Student: An arginine juts from a loop beside the target's strands, at the site this minibinder faces. What are we working with?

Tutor: The target is a DNA breaking-rejoining protein from Alphaproteobacteria, possibly just one domain. All structures and binding effects here are computed estimates that only experiments could confirm.

Student: The target sequence is: MKARSERRAATGRLRSRPAAILCACLALSLPGPAPAQERAAIRFATGANSATVADALNGRDYRDYVLVARQGQTLSFTLEATGGDGHGSVYANVLPPGSDGVAILVGSSLPDGNGSVVLPESGDYVLRVYLMGNDRDAAKTVEYVLEPRIE

And the starting binder is: MKKLEKILQALKKDGGAVNIYELDKDGKLTAYSEEGKIYIETKNGEYSVDLDEIKTVDDLKKAFEEAKEELQ

Predicted complex (target, then binder):
Amino acid sequence: MKARSERRAATGRLRSRPAAILCACLALSLPGPAPAQERAAIRFATGANSATVADALNGRDYRDYVLVARQGQTLSFTLEATGGDGHGSVYANVLPPGSDGVAILVGSSLPDGNGSVVLPESGDYVLRVYLMGNDRDAAKTVEYVLEPRIE
Amino acid sequence: MKKLEKILQALKKDGGAVNIYELDKDGKLTAYSEEGKIYIETKNGEYSVDLDEIKTVDDLKKAFEEAKEELQ
């Protein structure tokens, strides 16, 4: 039985942008699960070109957020550690459509971990968030807020 | 507490939305504001509270806890 809730589908309009596509990827048998097999949907604010994501990562895990964009747009993001038992060594890469991990922007190479890139093609881009250094190697937990923008 | 402050700031914007994921749970919680209400969505349903009842981070924390209890 579904939880009691106030229904919106009958009376409200849909949000300005549909949620990102969830994709069931091929599961690989690895030490520890591959949490990015299920890509996260992002809801954007009504009429806005940016979103807010609050999440956390542990150790060697990573998280994929899917954003639909067109060639020539600029994808930018801010990324800030907000808690956890790590040192805030959290970064994001921009993966072009169809990539299995090759990035067009590598967050760990940026001076403050915030990034911006002009998109070379239309399609489904991925912001891949991950930990580095001791946070990764000692299995620390880092909470963060990611704010992507497409314009 | 910075996380909850950023979430509250985002929801106070007209038509604001926040995507909340948690490390050790189904982290598919979405909150958004529309027409004076905050809607909290999980895989199990949707819970709402009036935006004008959410003045502080503690109010927001309580609303998320209530949503989790109701939508379990």

How do they meet?

Tutor: The binder's first strand pairs with the target's backbone at Thr52 and Ala54, while its first helix lies against target Thr52, Ala54, Glu80, Thr82 and Val145. That arginine, Arg43, forms a salt bridge with binder Glu41. Each step is compared with the reference, the best design so far.

Student: What do the binder substitutions Val18→Thr and Tyr32→Phe together do to affinity?

Tutor: They lower predicted affinity sharply. Val18, in the first strand, rests against target Thr52, while Tyr32, in the second, hydrogen-bonds to target Arg8 and touches Arg43. The variant cannot be placed reliably. Either the added hydroxyl or the removed one could be responsible.

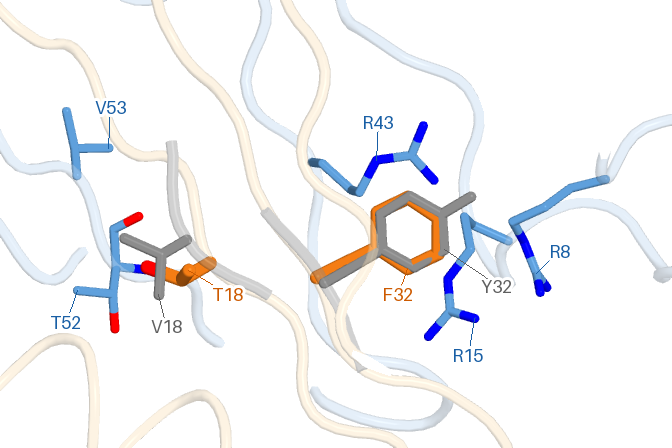
Val18→Thr and Tyr32→Phe, overlaid on the earlier pose near target Arg8, Arg43 and Thr52, with old side chains gray, new ones orange and target residues blue. Throughout, dashed lines are the polar contacts of just the one model drawn; the text follows the consensus of the predictions, so the two can differ.

Student: Where does Asn19→Glu with Glu34→Tyr stand against the reference?

Tutor: Behind it in predicted binding. Asn19, in the first strand, hydrogen-bonds to the backbone of target Arg43 and Thr52, and Glu34, in the second, forms a salt bridge with target Arg15. No dependable pose emerges. Losing either the amide or the salt bridge might explain it.

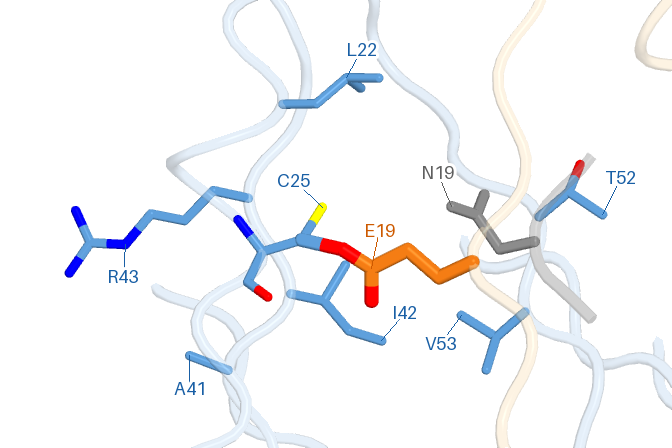
Asn19→Glu near target Ile42, Arg43 and Thr52.

Student: If we swap in Lys3→His, does the binder hold on differently?

Tutor: Yes, it is predicted to hold on better. In the first helix, Lys3 touches only target Ala54. With the pose shifted, histidine also meets Thr82 and Glu143, and hydrogen-bonds with Thr82, including backbone to backbone. Its compact polar ring seems to suit that spot. His3 joins the reference.

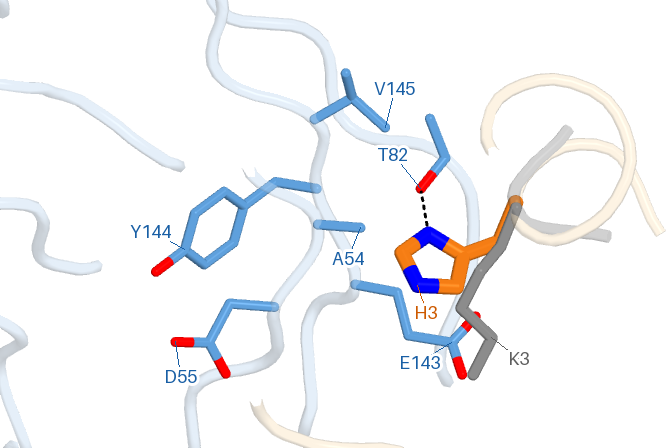
Lys3→His near target Ala54, Thr82 and Glu143.

Student: Tell me plainly whether Glu35→Asp helps or harms.

Tutor: It harms predicted binding. The pose moves, but neither version of this loop residue keeps steady contact with the target, so the contacts don't explain the loss.

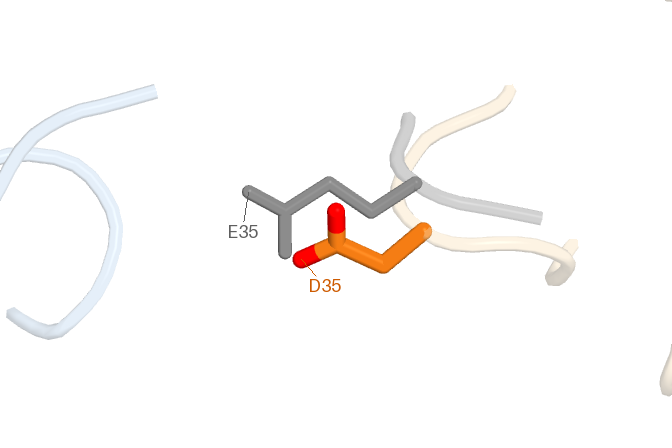
Glu35→Asp, with the old binder overlaid on the new pose and no target residue near enough to draw.

Student: What does Asn19→Gln do to affinity?

Tutor: It lowers the computed affinity. The longer amide hydrogen-bonds to the backbone of target Ala41 and Arg43, and strand pairing survives, but asparagine's close fit against Ile42, Arg43 and Val53 goes. As the pose shifts, binder Tyr21 loses its bond to Ala41, and binder Asp24 approaches target Asp61. The extra length seems awkward in this design.

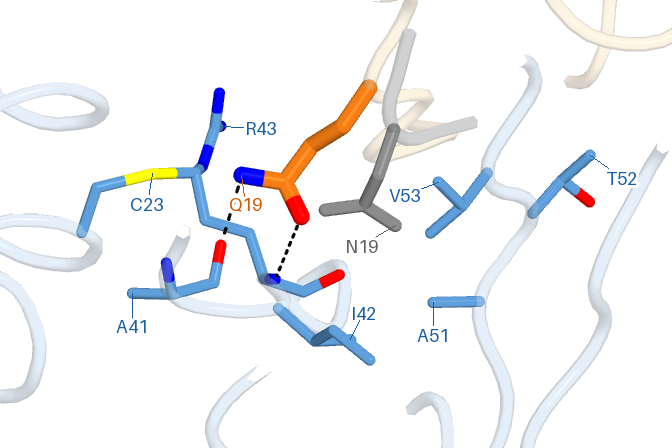
Asn19→Gln near target Ala41, Ile42 and Arg43.

Student: Where does Lys28→His with Glu46→Asp stand?

Tutor: Behind the reference, by prediction. Loop position 28 has no steady target contact either way. Glu46, in the fourth strand, has a salt bridge with target Arg17, whereas aspartate only grazes Leu14 in an altered pose. The shorter acid may fall short, though the histidine could also contribute.

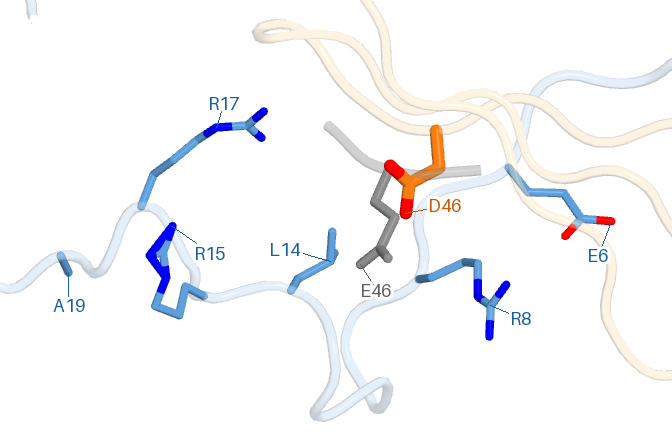
Glu46→Asp near target Leu14 and Arg17.

Student: If we swap in Tyr32→Gln, does the hold change?

Tutor: Yes, the predicted hold is far weaker. In the current reference, Tyr32 lies against target Arg17 and Arg43 and hydrogen-bonds to Arg17. With glutamine, the binder's placement is uncertain. Since the earlier phenylalanine variant also fares badly, both ring and hydroxyl may matter, although that variant carries a second substitution.

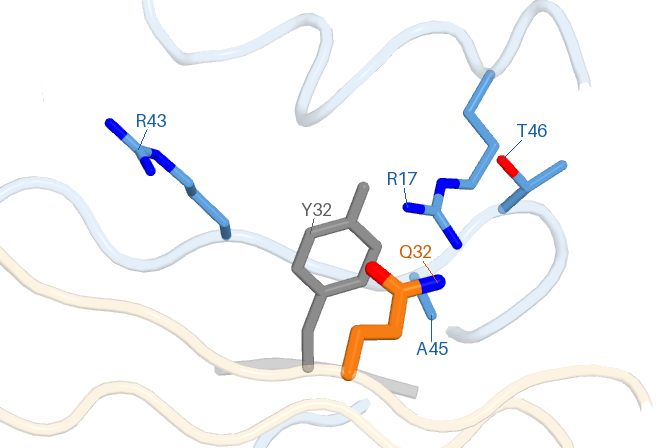
Tyr32→Gln near target Arg17 and Arg43.

Student: Does His3→Ile with Leu71→Arg help or harm?

Tutor: It harms predicted binding greatly, leaving no trustworthy pose. Isoleucine lacks the polar ring that His3 offers target Thr82. Leu71, in the second helix, has no lasting target contact, but a charge there might disturb the binder's fold. This step cannot separate those effects.

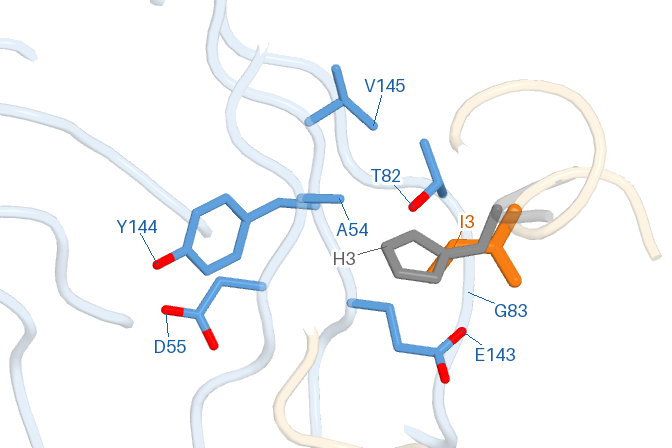
His3→Ile, overlaid on the earlier pose near target Ala54, Thr82 and Glu143.

Student: What do His3→Gly and Gln72→Phe do to affinity?

Tutor: They lower it steeply in the prediction, and the binder finds no convincing position. Glycine removes the side chain that meets target Ala54, Thr82 and Glu143, and may loosen the helix. Terminal Gln72 makes no steady target contact, so I suspect glycine, without proof.

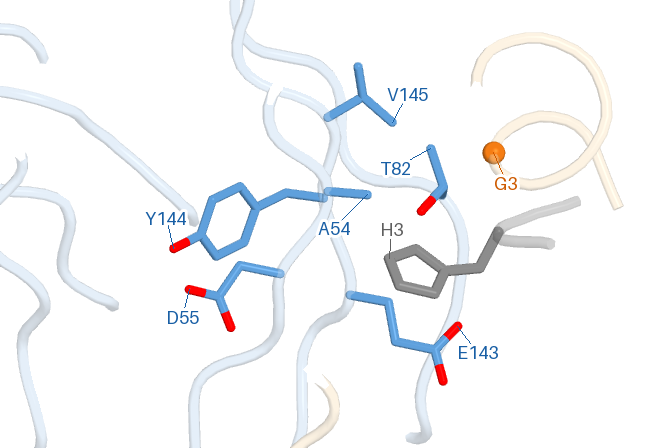
His3→Gly near target Ala54, Thr82 and Glu143.

Student: Where does Ala10→Phe with Glu34→Gln stand?

Tutor: Behind the reference in modelled binding. Phenylalanine, on the first helix, keeps alanine's contact with target Thr52 and adds Val145 as the pose adjusts. Neutral Gln34 loses the salt bridge to target Arg15. Either the bulk or the lost charge could be the cost.

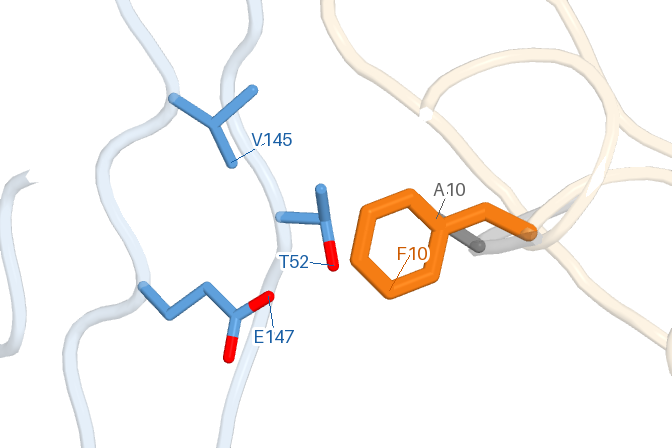
Ala10→Phe near target Thr52 and Val145.

Student: If we swap in His3→Ile alone, does the binder hold differently?

Tutor: Yes, it is predicted to lose some hold. In a shifted pose, isoleucine touches target Ala54 but gives up Thr82 and Glu143, suggesting that hydrophobic bulk cannot replace the polar ring. The drop is smaller than with Leu71→Arg included, so that substitution probably adds harm.

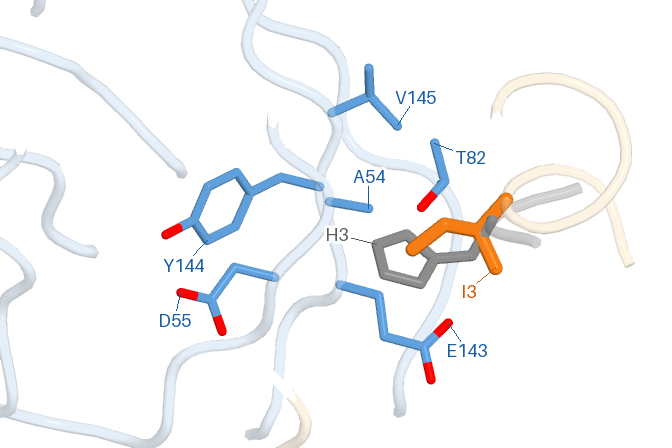
His3→Ile near target Ala54, Thr82 and Glu143.

Student: Plainly, does Glu22→Ile help or harm?

Tutor: It harms computed binding. Glu22, in the loop after the first strand, only brushes target Ala54 and Asp55. Isoleucine settles against Asp55, Ala56 and Glu143, but the pose moves: binder Asn19 leaves target Ile42, and binder Tyr21 loses its bond to target Ala41. A nonpolar group between acids seems poor compensation.

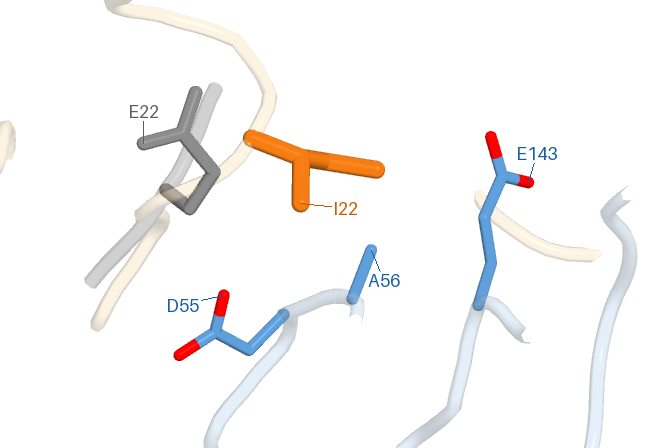
Glu22→Ile near target Asp55, Ala56 and Glu143.

Student: What do Lys2→Met and Lys43→Trp do to affinity?

Tutor: They lower predicted affinity dramatically, with no credible pose. Lys2, in the first helix, touches target Thr82 and forms a salt bridge with Glu80, which methionine cannot do. The binder's Lys43 sits in a loop without steady target contact. The lost bridge is a plausible cause, but tryptophan may share the blame.

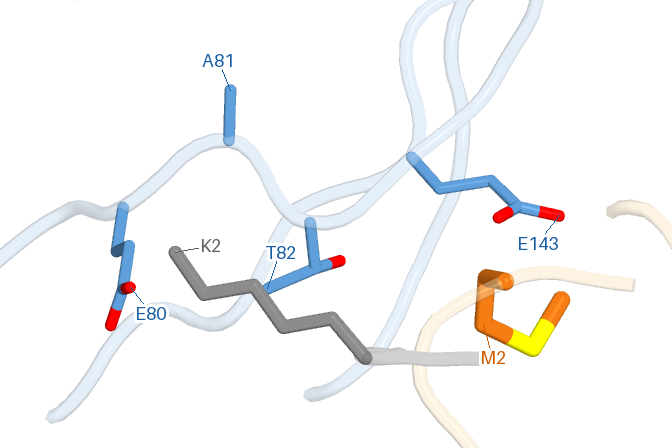
Lys2→Met, overlaid on the earlier pose near target Glu80 and Thr82.

Student: Where does Ile7→Tyr stand?

Tutor: Far behind the reference in predicted binding. Ile7, on the first helix, rests against target Ala54, and the tyrosine variant has no well-defined placement. A large ring probably crowds this spot beside the paired strands.

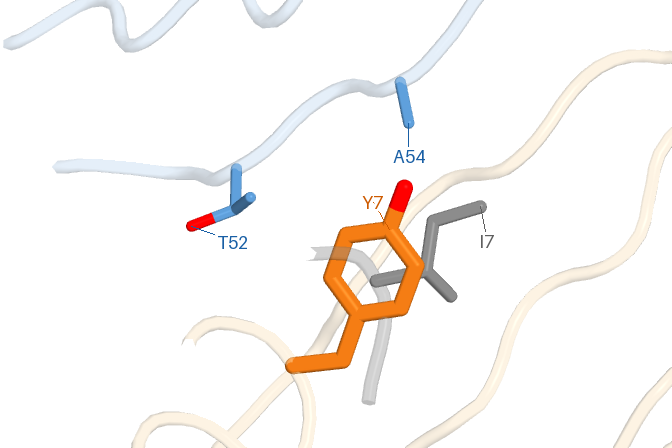
Ile7→Tyr near target Thr52 and Ala54.

Student: If we swap in Gly15→Pro and Ala17→Ile, does the hold change?

Tutor: Yes, the modelled hold improves. Loop residue Gly15 only skims target Ala45, and proline makes no steady contact. In the first strand, Ala17 touches just Ala45, whereas isoleucine spans target Arg43, Phe44 and Ala45. The pose shifts, and binder Glu22 bonds to the backbone of target Asp55, despite their like charges. Isoleucine may fill space while proline stiffens the loop, but neither is tested alone. Both enter the reference.

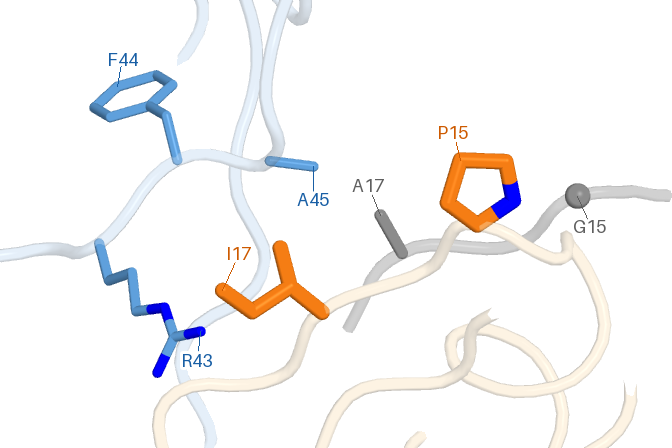
Gly15→Pro and Ala17→Ile near target Arg43, Phe44 and Ala45, with the old binder overlaid on the new pose.

Student: Does Asn19→Gln with Glu22→Asn help or harm?

Tutor: It helps predicted binding, and both are kept. Gln19 gives up asparagine's contacts with target Ile42 and Val53, but bonds to the backbone of Ala41 and Arg43 and lies against Arg43. Asn22 hydrogen-bonds to target Asp55 without glutamate's repulsion. In the new pose, binder Ile17 reaches target Ala51 and pairs with Thr52's backbone, although binder His3 loses its Ala54 contact and its bonds to Thr82, and binder Lys13 nears target Arg149. Glutamine alone is unfavorable earlier, so its effect may depend on its neighbors, or Asn22 may outweigh it.

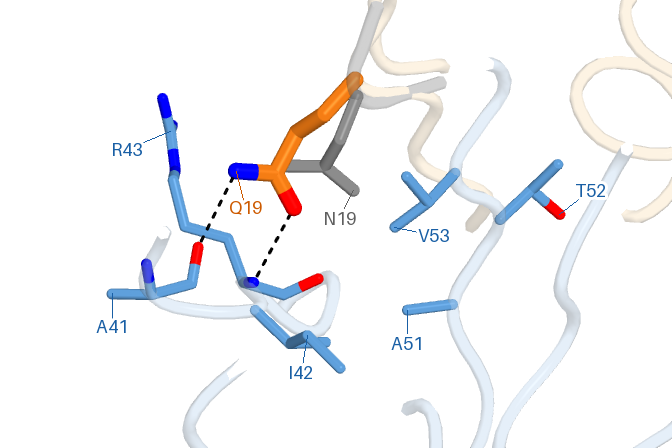
Asn19→Gln near target Ala41, Arg43 and Thr52.

Student: What does Gln19→Glu do to affinity?

Tutor: It lowers predicted affinity severely. Strand pairing persists, but the bonds to the backbone of target Ala41 and Arg43 vanish, probably because glutamate lacks the amide's hydrogen-bond donor. The pose shifts, and binder Ile17 and Glu41 both lose Arg43. A new salt bridge from binder Lys13 to target Glu147 doesn't compensate.

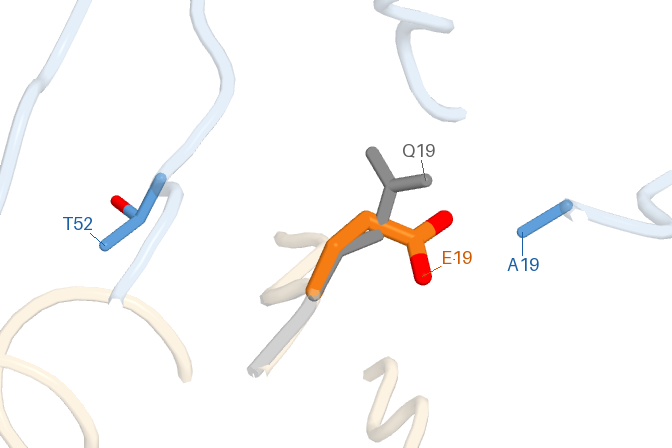
Gln19→Glu near target Ala19 and Thr52, with the old binder overlaid on the new pose.

Student: Which design is best overall?

Tutor: The one carrying Lys3→His, Gly15→Pro, Ala17→Ile, Asn19→Gln and Glu22→Asn. It is predicted to bind far better than the start, with a confidently modelled interface.

Its sequence is: MKHLEKILQALKKDPGIVQIYNLDKDGKLTAYSEEGKIYIETKNGEYSVDLDEIKTVDDLKKAFEEAKEELQ

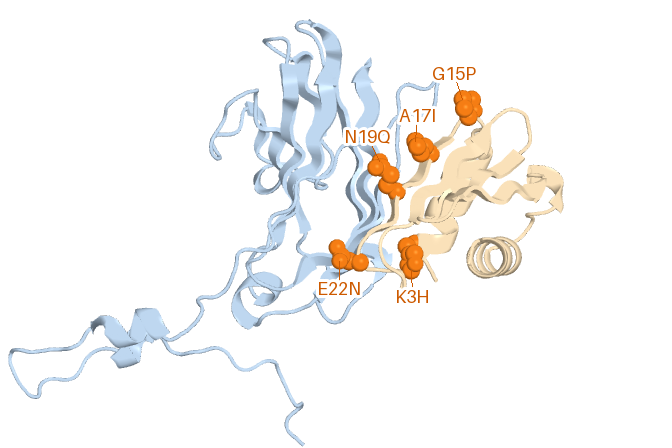
The final complex, with the target pale blue, the binder pale orange and side chains that differ from the start as orange spheres.

Student: So what does this target want from a binder?

Tutor: The predictions favor a strand, binder positions 17 to 21, paired with target Thr52 and Ala54. Along it, they favor an amide at 19 for the backbone around target Arg43, and Tyr21 against target Ala40, Val53 and Asp55. The best design also has a branched hydrophobic residue at 17 and a neutral polar one at 22, though each arrives with a partner substitution. Binder Glu41 supplies an acid for Arg43.

On the helix, they favor histidine at 3 beside target Thr82, with lysines at 2 and 6 retained for target Glu80.

They disfavor glutamate at 19, isoleucine at 3 or 22, and a large ring at 7. They also caution against replacing Tyr32 or Glu35, even though neither contacts the target in the final pose.